Target, a spore coat protein from Sporomusa: MNQTIPNSLTDRDIVMNMLKDSKFALNSMSMALMETTNSQLRDIITNDFMASINEHYALSDLAISKQWYMAYLTPQEQLRNQLLLINQTNNI

Starting nanobody (VHH), numbered sequentially along the chain: QVQLQESGGGLVQAGGSLRLSCTYSGQDFSFSIMGWFRQAPGKERETVATIFSTGGSTQYADAVKGRFTISRDNAKDTVYLEMNSLKPEDTAVYYCASFNLSSGDSLWDNWGQGTQVTVSS

Predicted starting complex, target first:
């Protein structure tokens, strides 16, 4: 049996915190893009923004595949979330 | 194939400082999340610090916050751990690891061989 120290940093903690920080970073870069008038700076920020979107999706897909998003949800909440996803794709 | 090599370990007095380096050989360093881990004798390996592929976001174990700093240099394919105010409880083998965002469904899929850090009182 694995004894986890109370202050250990689990893989779930790492990924969920990275997702939080990634959301903040994407918001900040979108704001920077809207305020920037220098074309070379726009190119740099655009490239960083696109790379950060790809990182975010990879982290999000990993968290979903490990069911880390759903680990804190009750079974009713998990079912509700899945029904919402189905309804959006089915245009109900 | 990704290979990771740690360096910079050694013996240091309590209150002292060390800088660990990890060189990454292989493709996609710029798409890899990097981490430092440690394992003391008879204990489970634990996460020390992690850093995003772009270097902008970091995470630290509570036991090292304010004392350790992770950084990366994507031009040199290298990740660093600056360790300050070292304590005897920081004594461990320190490992570098990578998680390649492009490949997908495993966290920490590549590991170095480790470097020993010993902090004497």
């Amino acid at each position: 049996m694995n004894q986890t120290i109370p202050n250990s940093l689990t893989d779930r903690d790492i990924v969920m915190n990275m997702l939080k920080d990634s959301k903040f970073a994407l918001n900040s870069m979108s704001m920077a893009l809207m305020e920037t008038t220098n074309s070379q700076l726009r190119d740099i920020i655009t490239n960083d923004f696109m790379a950060s979107i790809n990182e975010h999706y990879a982290l999000s897909d990993l968290a979903i595949s490990k069911q880390w998003y759903m680990a804190y949800l009750t079974p009713q909440e998990q079912l509700r979330n899945q029904l919402l996803l189905i309804n959006q794709t089915n245009n109900i | 194939q990704v290979q990771l090599q740690e360096s910079g370990g050694g013996l240091v007095q309590a209150g002292g400082s060390l800088r660990l380096s990890c060189t990454y050989s292989g493709q996609d360093f710029s798409f890899s999340i990097m981490g430092w881990f440690r394992q003391a004798p008879g204990k489970e390996r634990e996460t020390v610090a992690t850093i995003f592929s772009t270097g902008g976001s970091t995470q630290y174990a509570d036991a090292v916050k304010g004392r350790f700093t992770i950084s990366r240099d994507n031009a040199k394919d290298t990740v660093y751990l600056e360790m300050n105010s070292l304590k005897p409880e920081d004594t461990a083998v320190y490992y570098c690891a990578s998680f390649n965002l492009s490949s997908g469904d495993s966290l920490w899929d590549n590991w170095g061989q480790g470097t020993q850090v010993t902090v004497s009182s």

All structures and effects on binding described here were computed, not measured.

## Design 1: CDR2 and CDR3

Thr54→Arg + Trp108→His was predicted to destabilize the complex relative to the starting nanobody, which remained the reference. The pair put a long, positive side chain in CDR2 and a smaller, more polar ring in CDR3. Neither nanobody could be placed reliably on the target, so contacts could not explain the difference.

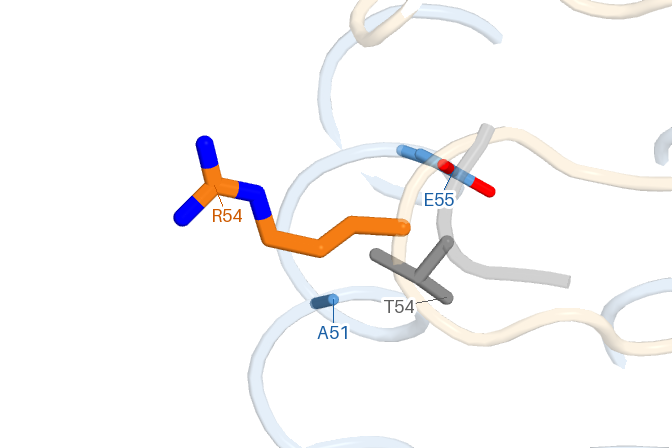
Thr54→Arg near target Ala51 and Glu55, with the old binder overlaid on the new pose (old side chain gray, new orange, target residues blue). In every panel, a dashed line is a polar contact in that particular model; the text counts only contacts that most of the models share.

## Design 2: charges in CDR1 and CDR3

Ile33→Asp + Phe99→Arg was computed to be unfavorable and was dropped. Both substitutions traded a hydrophobic side chain for a charged one. That may have removed useful nonpolar surface, although the binding mode was uncertain both before and after.

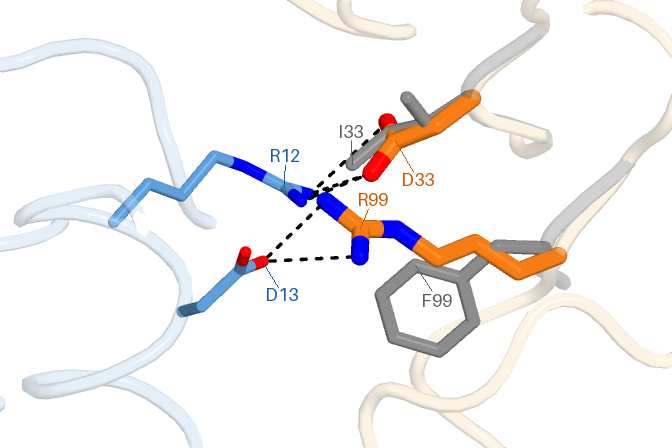
Ile33→Asp + Phe99→Arg with target Arg12 and Asp13, the old binder overlaid on the new pose.

## Design 3: moving a CDR2 glycine

With Thr54→Gly + Gly55→Leu, predicted affinity rose. The nanobody now adopted a well-defined pose, with its Leu55 against target Ser22 and its Gly54 just grazing target Glu55. Leucine plausibly supplied packing surface while the neighboring glycine let the loop bend, but their effects were not separated. This design became the reference.

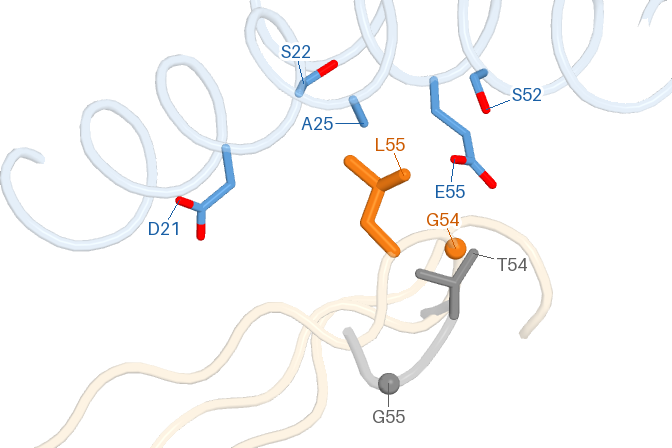
Thr54→Gly + Gly55→Leu with target Asp21, Ser22, Ala25 and Glu55, the old binder overlaid on the new pose.

## Design 4: a pair of tyrosines

Phe52→Tyr + Leu107→Tyr weakened the modelled interaction and was not kept. In the reference, CDR2 Phe52 lay against target Met18, Glu55 and Leu59, and CDR3 Leu107 against target Asp11 and Leu62. Both sites received a hydroxyl-bearing ring, but the variant's placement was too uncertain to show what either tyrosine did.

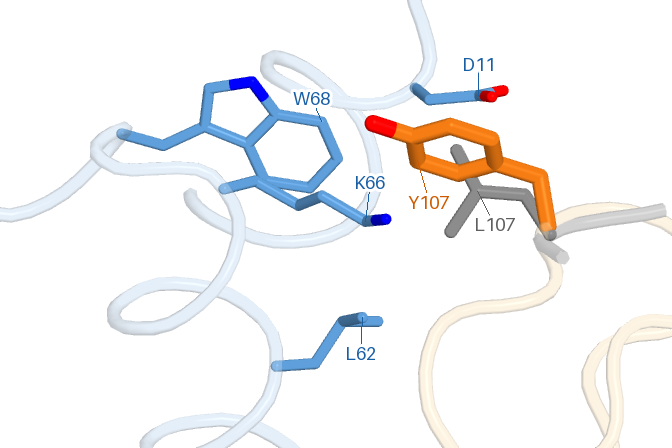
Leu107→Tyr beside target Asp11, Leu62, Lys66 and Trp68.

## Design 5: size and charge in CDR3

Leu101→Val + Asp105→Asn left predicted affinity essentially unchanged, and the reference stayed. Binder Leu101 had rested on target Ala58 and Leu59, whereas valine met Ala58 and Leu62. A backbone hydrogen bond from binder Asp105 to target Lys66 faded to a marginal contact with asparagine, suggesting that the bond was dispensable.

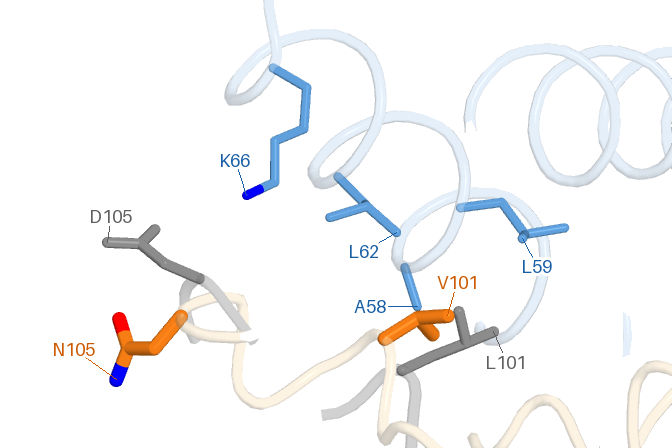
Leu101→Val + Asp105→Asn with target Ala58, Leu59, Leu62 and Lys66.

## Design 6: polar groups in CDR2

Phe52→Tyr + Gly54→Asn was computed to be roughly neutral and was not adopted. Tyrosine retained the contacts with target Met18 and Glu55 but lost Leu59. Asparagine packed against target Glu55 and hydrogen-bonded to it, where glycine had hardly reached. The gain and the loss may have cancelled.

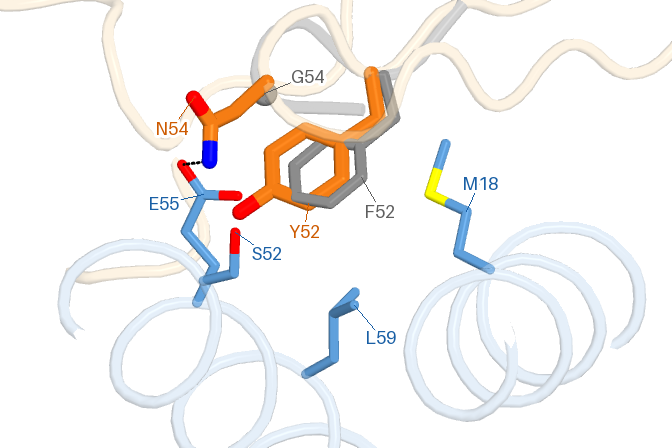
Phe52→Tyr + Gly54→Asn beside target Met18, Ser52, Glu55 and Leu59.

## Design 7: reshaping CDR1 and CDR3

Predicted affinity fell with Ile33→Leu + Leu101→Tyr, so the reference was retained. Binder Ile33 had contacted target Met18, and binder Leu101 target Ala58 and Leu59. The variant had no dependable binding mode. Altered branching or the bulkier ring could have disturbed the fit against these nonpolar helix residues.

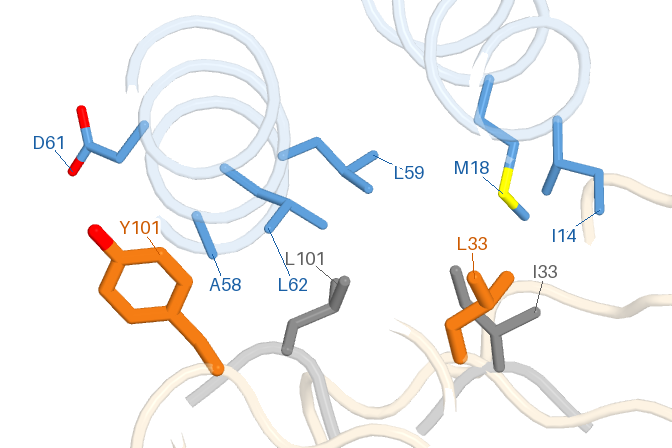
Ile33→Leu + Leu101→Tyr with target Ile14, Met18, Ala58, Leu59 and Leu62.

## Design 8: an added hydroxyl and a shorter side chain

Phe31→Tyr + Leu101→Val made little difference to the modelled interaction and was not carried forward. In CDR1, Phe31 had covered target Asn54 and Glu55, while tyrosine kept only Glu55. In CDR3, valine again exchanged target Leu59 for Leu62 while holding Ala58, consistent with a site that accepts either aliphatic residue.

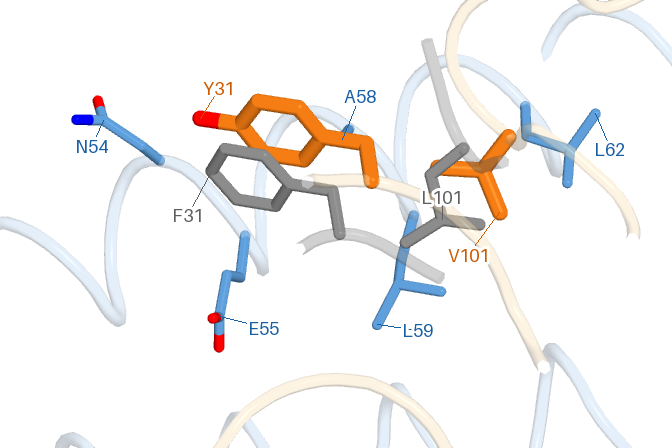
Phe31→Tyr + Leu101→Val near target Asn54, Glu55, Ala58, Leu59 and Leu62.

## Design 9: replacing leucines in CDR2 and CDR3

Leu55→Gln + Leu107→Tyr was predicted to destabilize the complex and was set aside. More polar side chains replaced the leucine on target Ser22 and the one on target Asp11 and Leu62, and the pose became uncertain. Tyr107 was shared with design 4, which cast suspicion on it, although it was never tested alone.

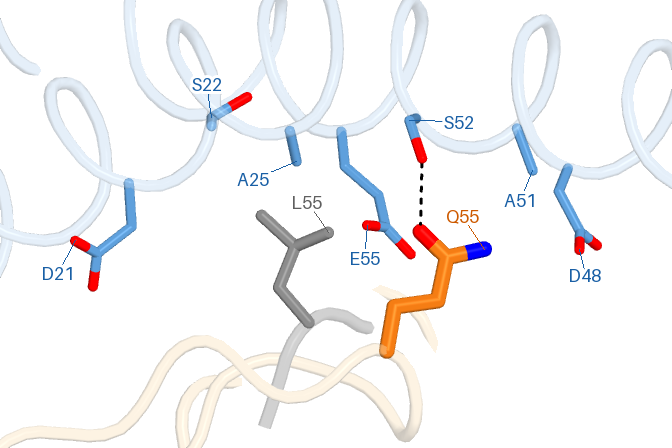
Leu55→Gln among target Asp21, Ser22, Ala25, Ser52 and Glu55.

## Design 10: aromatic positions 52 and 108

The modelled interaction got weaker with Phe52→Arg + Trp108→Phe, and the reference stood. Arginine brought charge to a CDR2 position that had faced target Met18 and Leu59 as well as Glu55. Phenylalanine lacked the indole NH of CDR3 Trp108, which had hydrogen-bonded to target Asp11. Either could have mattered, but no reliable pose emerged to tell.

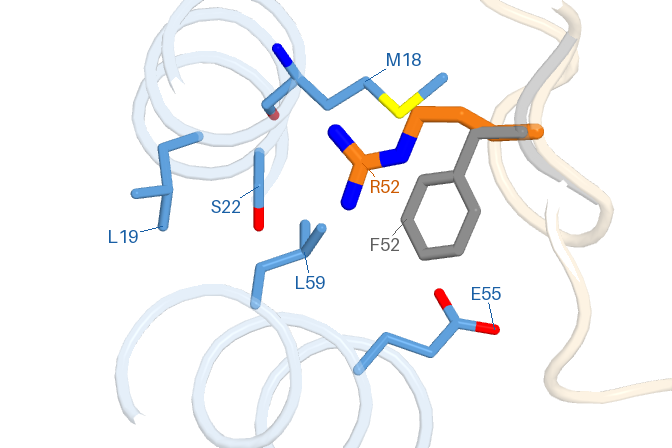
Phe52→Arg with target Met18, Leu19, Glu55 and Leu59, the variant overlaid on the earlier design's pose.

## Design 11: positions 57 and 107

Ser57→Val + Leu107→Arg was computed to be unfavorable and was discarded. CDR2 Ser57 had packed against target Asp21 and hydrogen-bonded to it, a bond that valine's side chain cannot make. In CDR3, arginine might have complemented target Asp11 but probably suited Leu62 less well. The variant's own contacts could not be established.

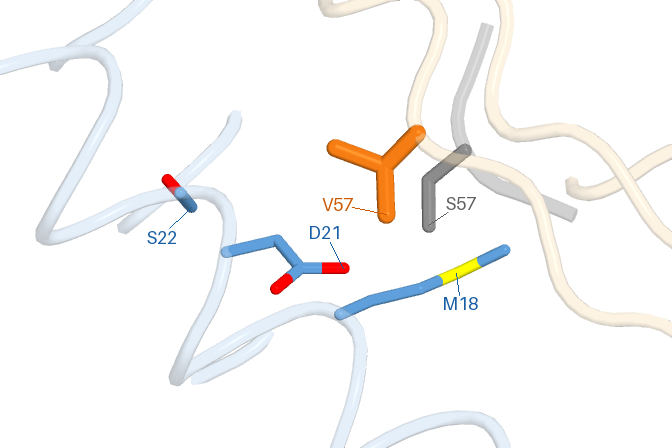
Ser57→Val beside target Met18, Asp21 and Ser22.

## Design 12: smaller residues at 52 and 100

Phe52→Leu + Asn100→Ser was predicted to stabilize the complex greatly, and became the reference. Binder Leu52 kept the ring's partners, target Met18, Glu55 and Leu59. Nearby in CDR2, Gly54 and Leu55 gained backbone hydrogen bonds to target Glu55, and Leu55 also reached target Asp21. CDR3 position 100 made no persistent contact with the target before or after. The smaller leucine may have let CDR2 settle closer, though an indirect contribution from Ser100 could not be excluded.

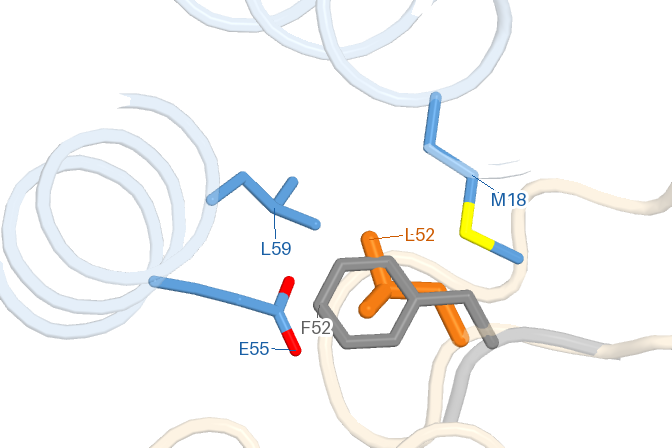
Phe52→Leu against target Met18, Glu55 and Leu59.

## Design 13: larger residues at 55 and 101

With Leu55→Arg + Leu101→Tyr, predicted affinity fell sharply, and neither was kept. Binder Leu55 had spanned target Asp21, Ser22 and Ala25; arginine retained only Ala25 and hydrogen-bonded to target Ser52. Binder Tyr101 preserved the contacts with target Ala58 and Leu59, but binder Leu52 lost Leu59. New contacts with target Ile14, Val15 and Lys66 apparently did not offset the poorer CDR2 packing.

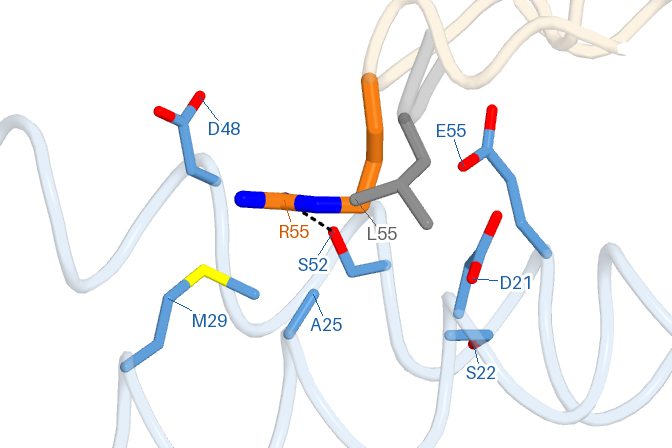
Leu55→Arg with target Asp21, Ser22, Ala25, Ser52 and Glu55.

## Design 14: lysines in CDR2

Ile51→Lys + Gly54→Lys made the modelled interaction much weaker and was rejected. Binder position 51 only brushed target Met18 in either form, and Lys54 found no lasting partner. The backbone hydrogen bonds from binder positions 54 and 55 to target Glu55 disappeared, as did Leu55's packing against target Asp21. Loop geometry seemed to matter more than placing positive charge near an acidic residue.

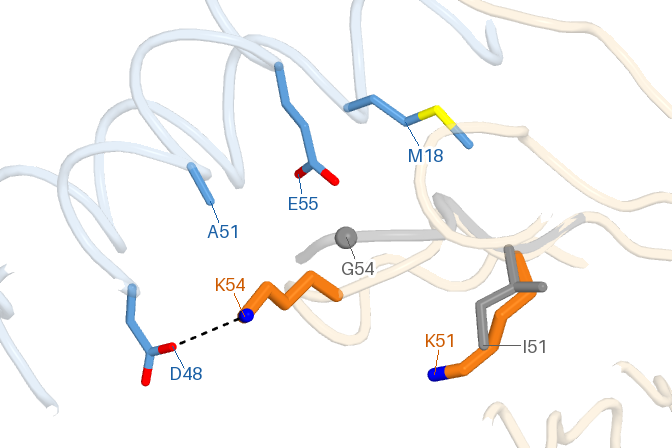
Ile51→Lys + Gly54→Lys near target Met18, Asp48, Ala51 and Glu55.

## Design 15: polar residues at 31 and 55

Phe31→Lys + Leu55→Ser was computed to be highly unfavorable, leaving the reference in place. Lysine gave up the CDR1 ring's contacts with target Asn54 and Glu55, while serine only skimmed target Ala25, Ser52 and Glu55. The nanobody shifted, gaining contacts with target Ile14 but separating its Leu52 from target Leu59. The hydrophobic side chains had probably helped hold it in position.

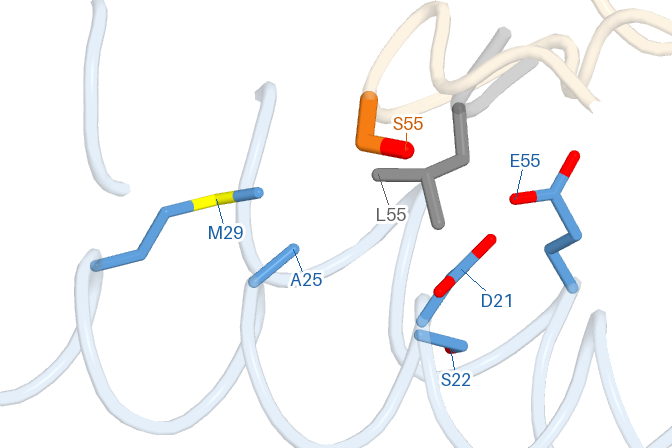
Leu55→Ser beside target Asp21, Ser22, Ala25 and Glu55.

## Design 16: histidine and lysine in CDR2

Leu52→His + Gly54→Lys lowered predicted affinity and was not retained. Histidine stayed on target Met18 and hydrogen-bonded to Glu55, but no longer packed against Leu59. Lysine made only glancing contact with target Asp48 and Ser52. As in design 14, the CDR2 backbone bonds to target Glu55 were lost, pointing to the shared Lys54 as a possible cause.

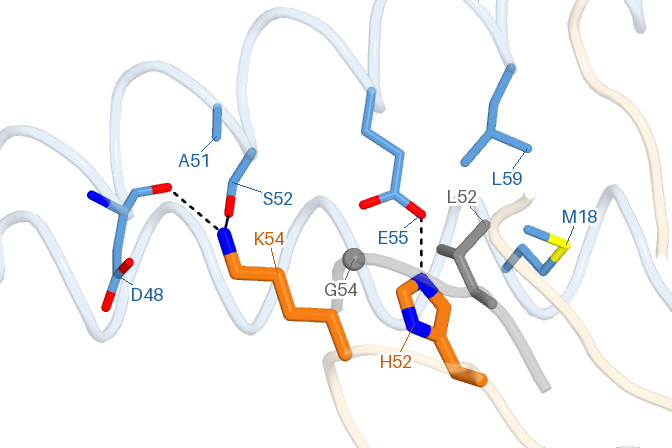
Leu52→His + Gly54→Lys with target Met18, Asp48, Ser52, Glu55 and Leu59.

## Design 17: positions 33 and 57

Ile33→Gln + Ser57→Lys was predicted to destabilize the complex severely and was dropped. Glutamine replaced the nonpolar CDR1 contact with target Met18, and lysine replaced the small CDR2 hydrogen-bonding partner of target Asp21. Lysine may have been too long despite its complementary charge, but the variant could not be positioned well enough to check.

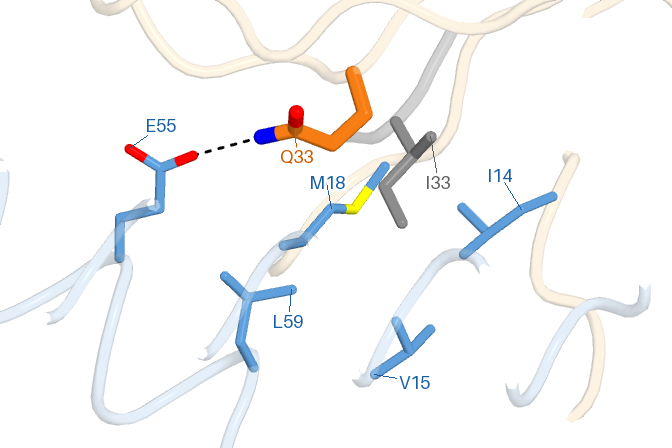
Ile33→Gln among target Ile14, Val15, Met18, Glu55 and Leu59.

## Design 18: the CDR2 leucines

The modelled interaction became far weaker with Leu52→Glu + Leu55→Tyr, so the reference was unchanged. Glutamate still touched target Met18, but lost Leu59 and sat close to Glu55, where like charges would be expected to repel. Tyrosine packed against target Ser22 and Ala25 and hydrogen-bonded to Ser22, yet the CDR2 backbone bonds to target Glu55 were gone.

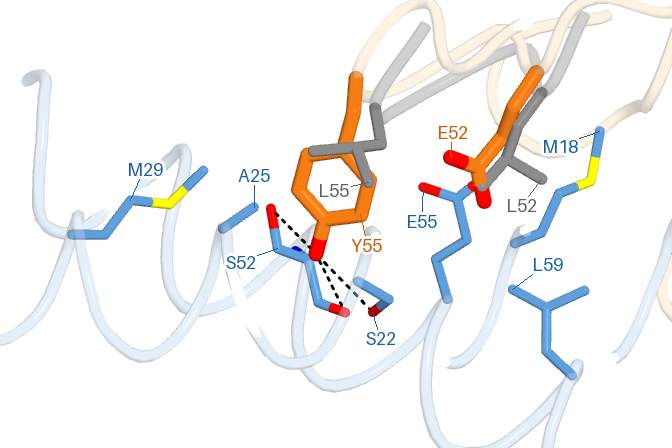
Leu52→Glu + Leu55→Tyr with target Met18, Ser22, Ala25, Glu55 and Leu59.

## Design 19: added bulk at 53 and 107

Ser53→Thr + Leu107→Phe was computed to be favorable, and both were kept. CDR2 position 53 remained at the fringe of target Glu55. In the reference, CDR3 Leu107 had contacted target Asp11, Lys66 and Trp68; phenylalanine instead lay against Asp11, Val15 and Leu62. Binder Phe31 gained target Ala58 and binder Ser57 gained target Met18, while binder Leu101 lost target Leu59. The ring's fit on nonpolar surface was a likely explanation, though it was not tested without Thr53.

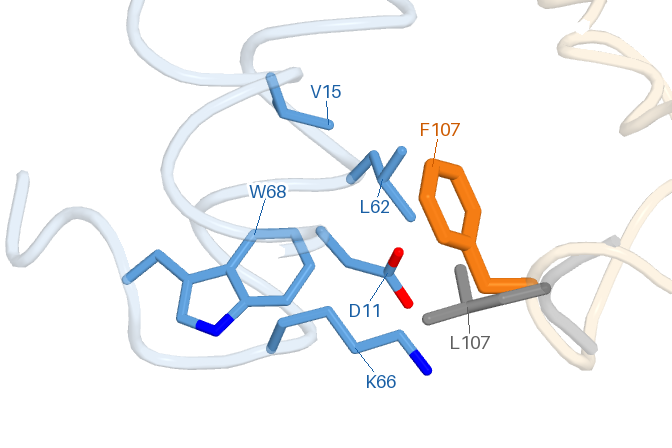
Leu107→Phe beside target Asp11, Val15, Leu62, Lys66 and Trp68.

## What the predictions favor

Design 19 was the best overall, with a well-defined modelled interface and far higher predicted affinity than the starting nanobody. It carried Phe52→Leu + Ser53→Thr + Thr54→Gly + Gly55→Leu + Asn100→Ser + Leu107→Phe.

Final sequence: QVQLQESGGGLVQAGGSLRLSCTYSGQDFSFSIMGWFRQAPGKERETVATILTGLGSTQYADAVKGRFTISRDNAKDTVYLEMNSLKPEDTAVYYCASFSLSSGDSFWDNWGQGTQVTVSS

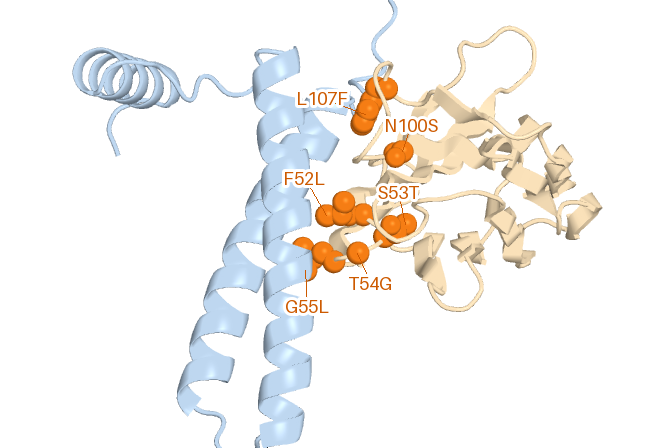
The final complex, with the target pale blue, the binder pale orange and side chains that differ from the start as orange spheres.

The predictions favored a CDR2 fitted closely to the target's helices: leucine at 52 against target Met18, Glu55 and Leu59, and leucine at 55 across target Asp21, Ser22 and Ala25. Glycine at 54 appeared to help the backbone bond to target Glu55, although asparagine was tolerated in an earlier background. Polar binder residues Ser57 and Gln59 hydrogen-bonded to target Asp21 and Asn17, respectively.

Around CDR2, the favored side chains were mostly hydrophobic. Binder Phe31 covered target Asn54, Glu55 and Ala58, and binder Ile33 met target Met18. In CDR3, Phe99 and Phe107 shared target Leu62, Phe107 also reached target Val15, leucine or valine at 101 rested on target Ala58, and Trp108 hydrogen-bonded to target Asp11. Framework Thr47 and CDR2 Thr50, never varied, contacted target Leu9 and Ile14.

Because substitutions came in pairs, individual liabilities remained inferences. The predictions disfavored designs with charged residues at binder positions 31, 33, 52, 54, 55, 57 or 107, polar replacements for Leu55, or tyrosine at 101 or 107. Despite the site's acidic residues, they favored nonpolar packing and intact CDR2 backbone hydrogen bonds over added positive charge.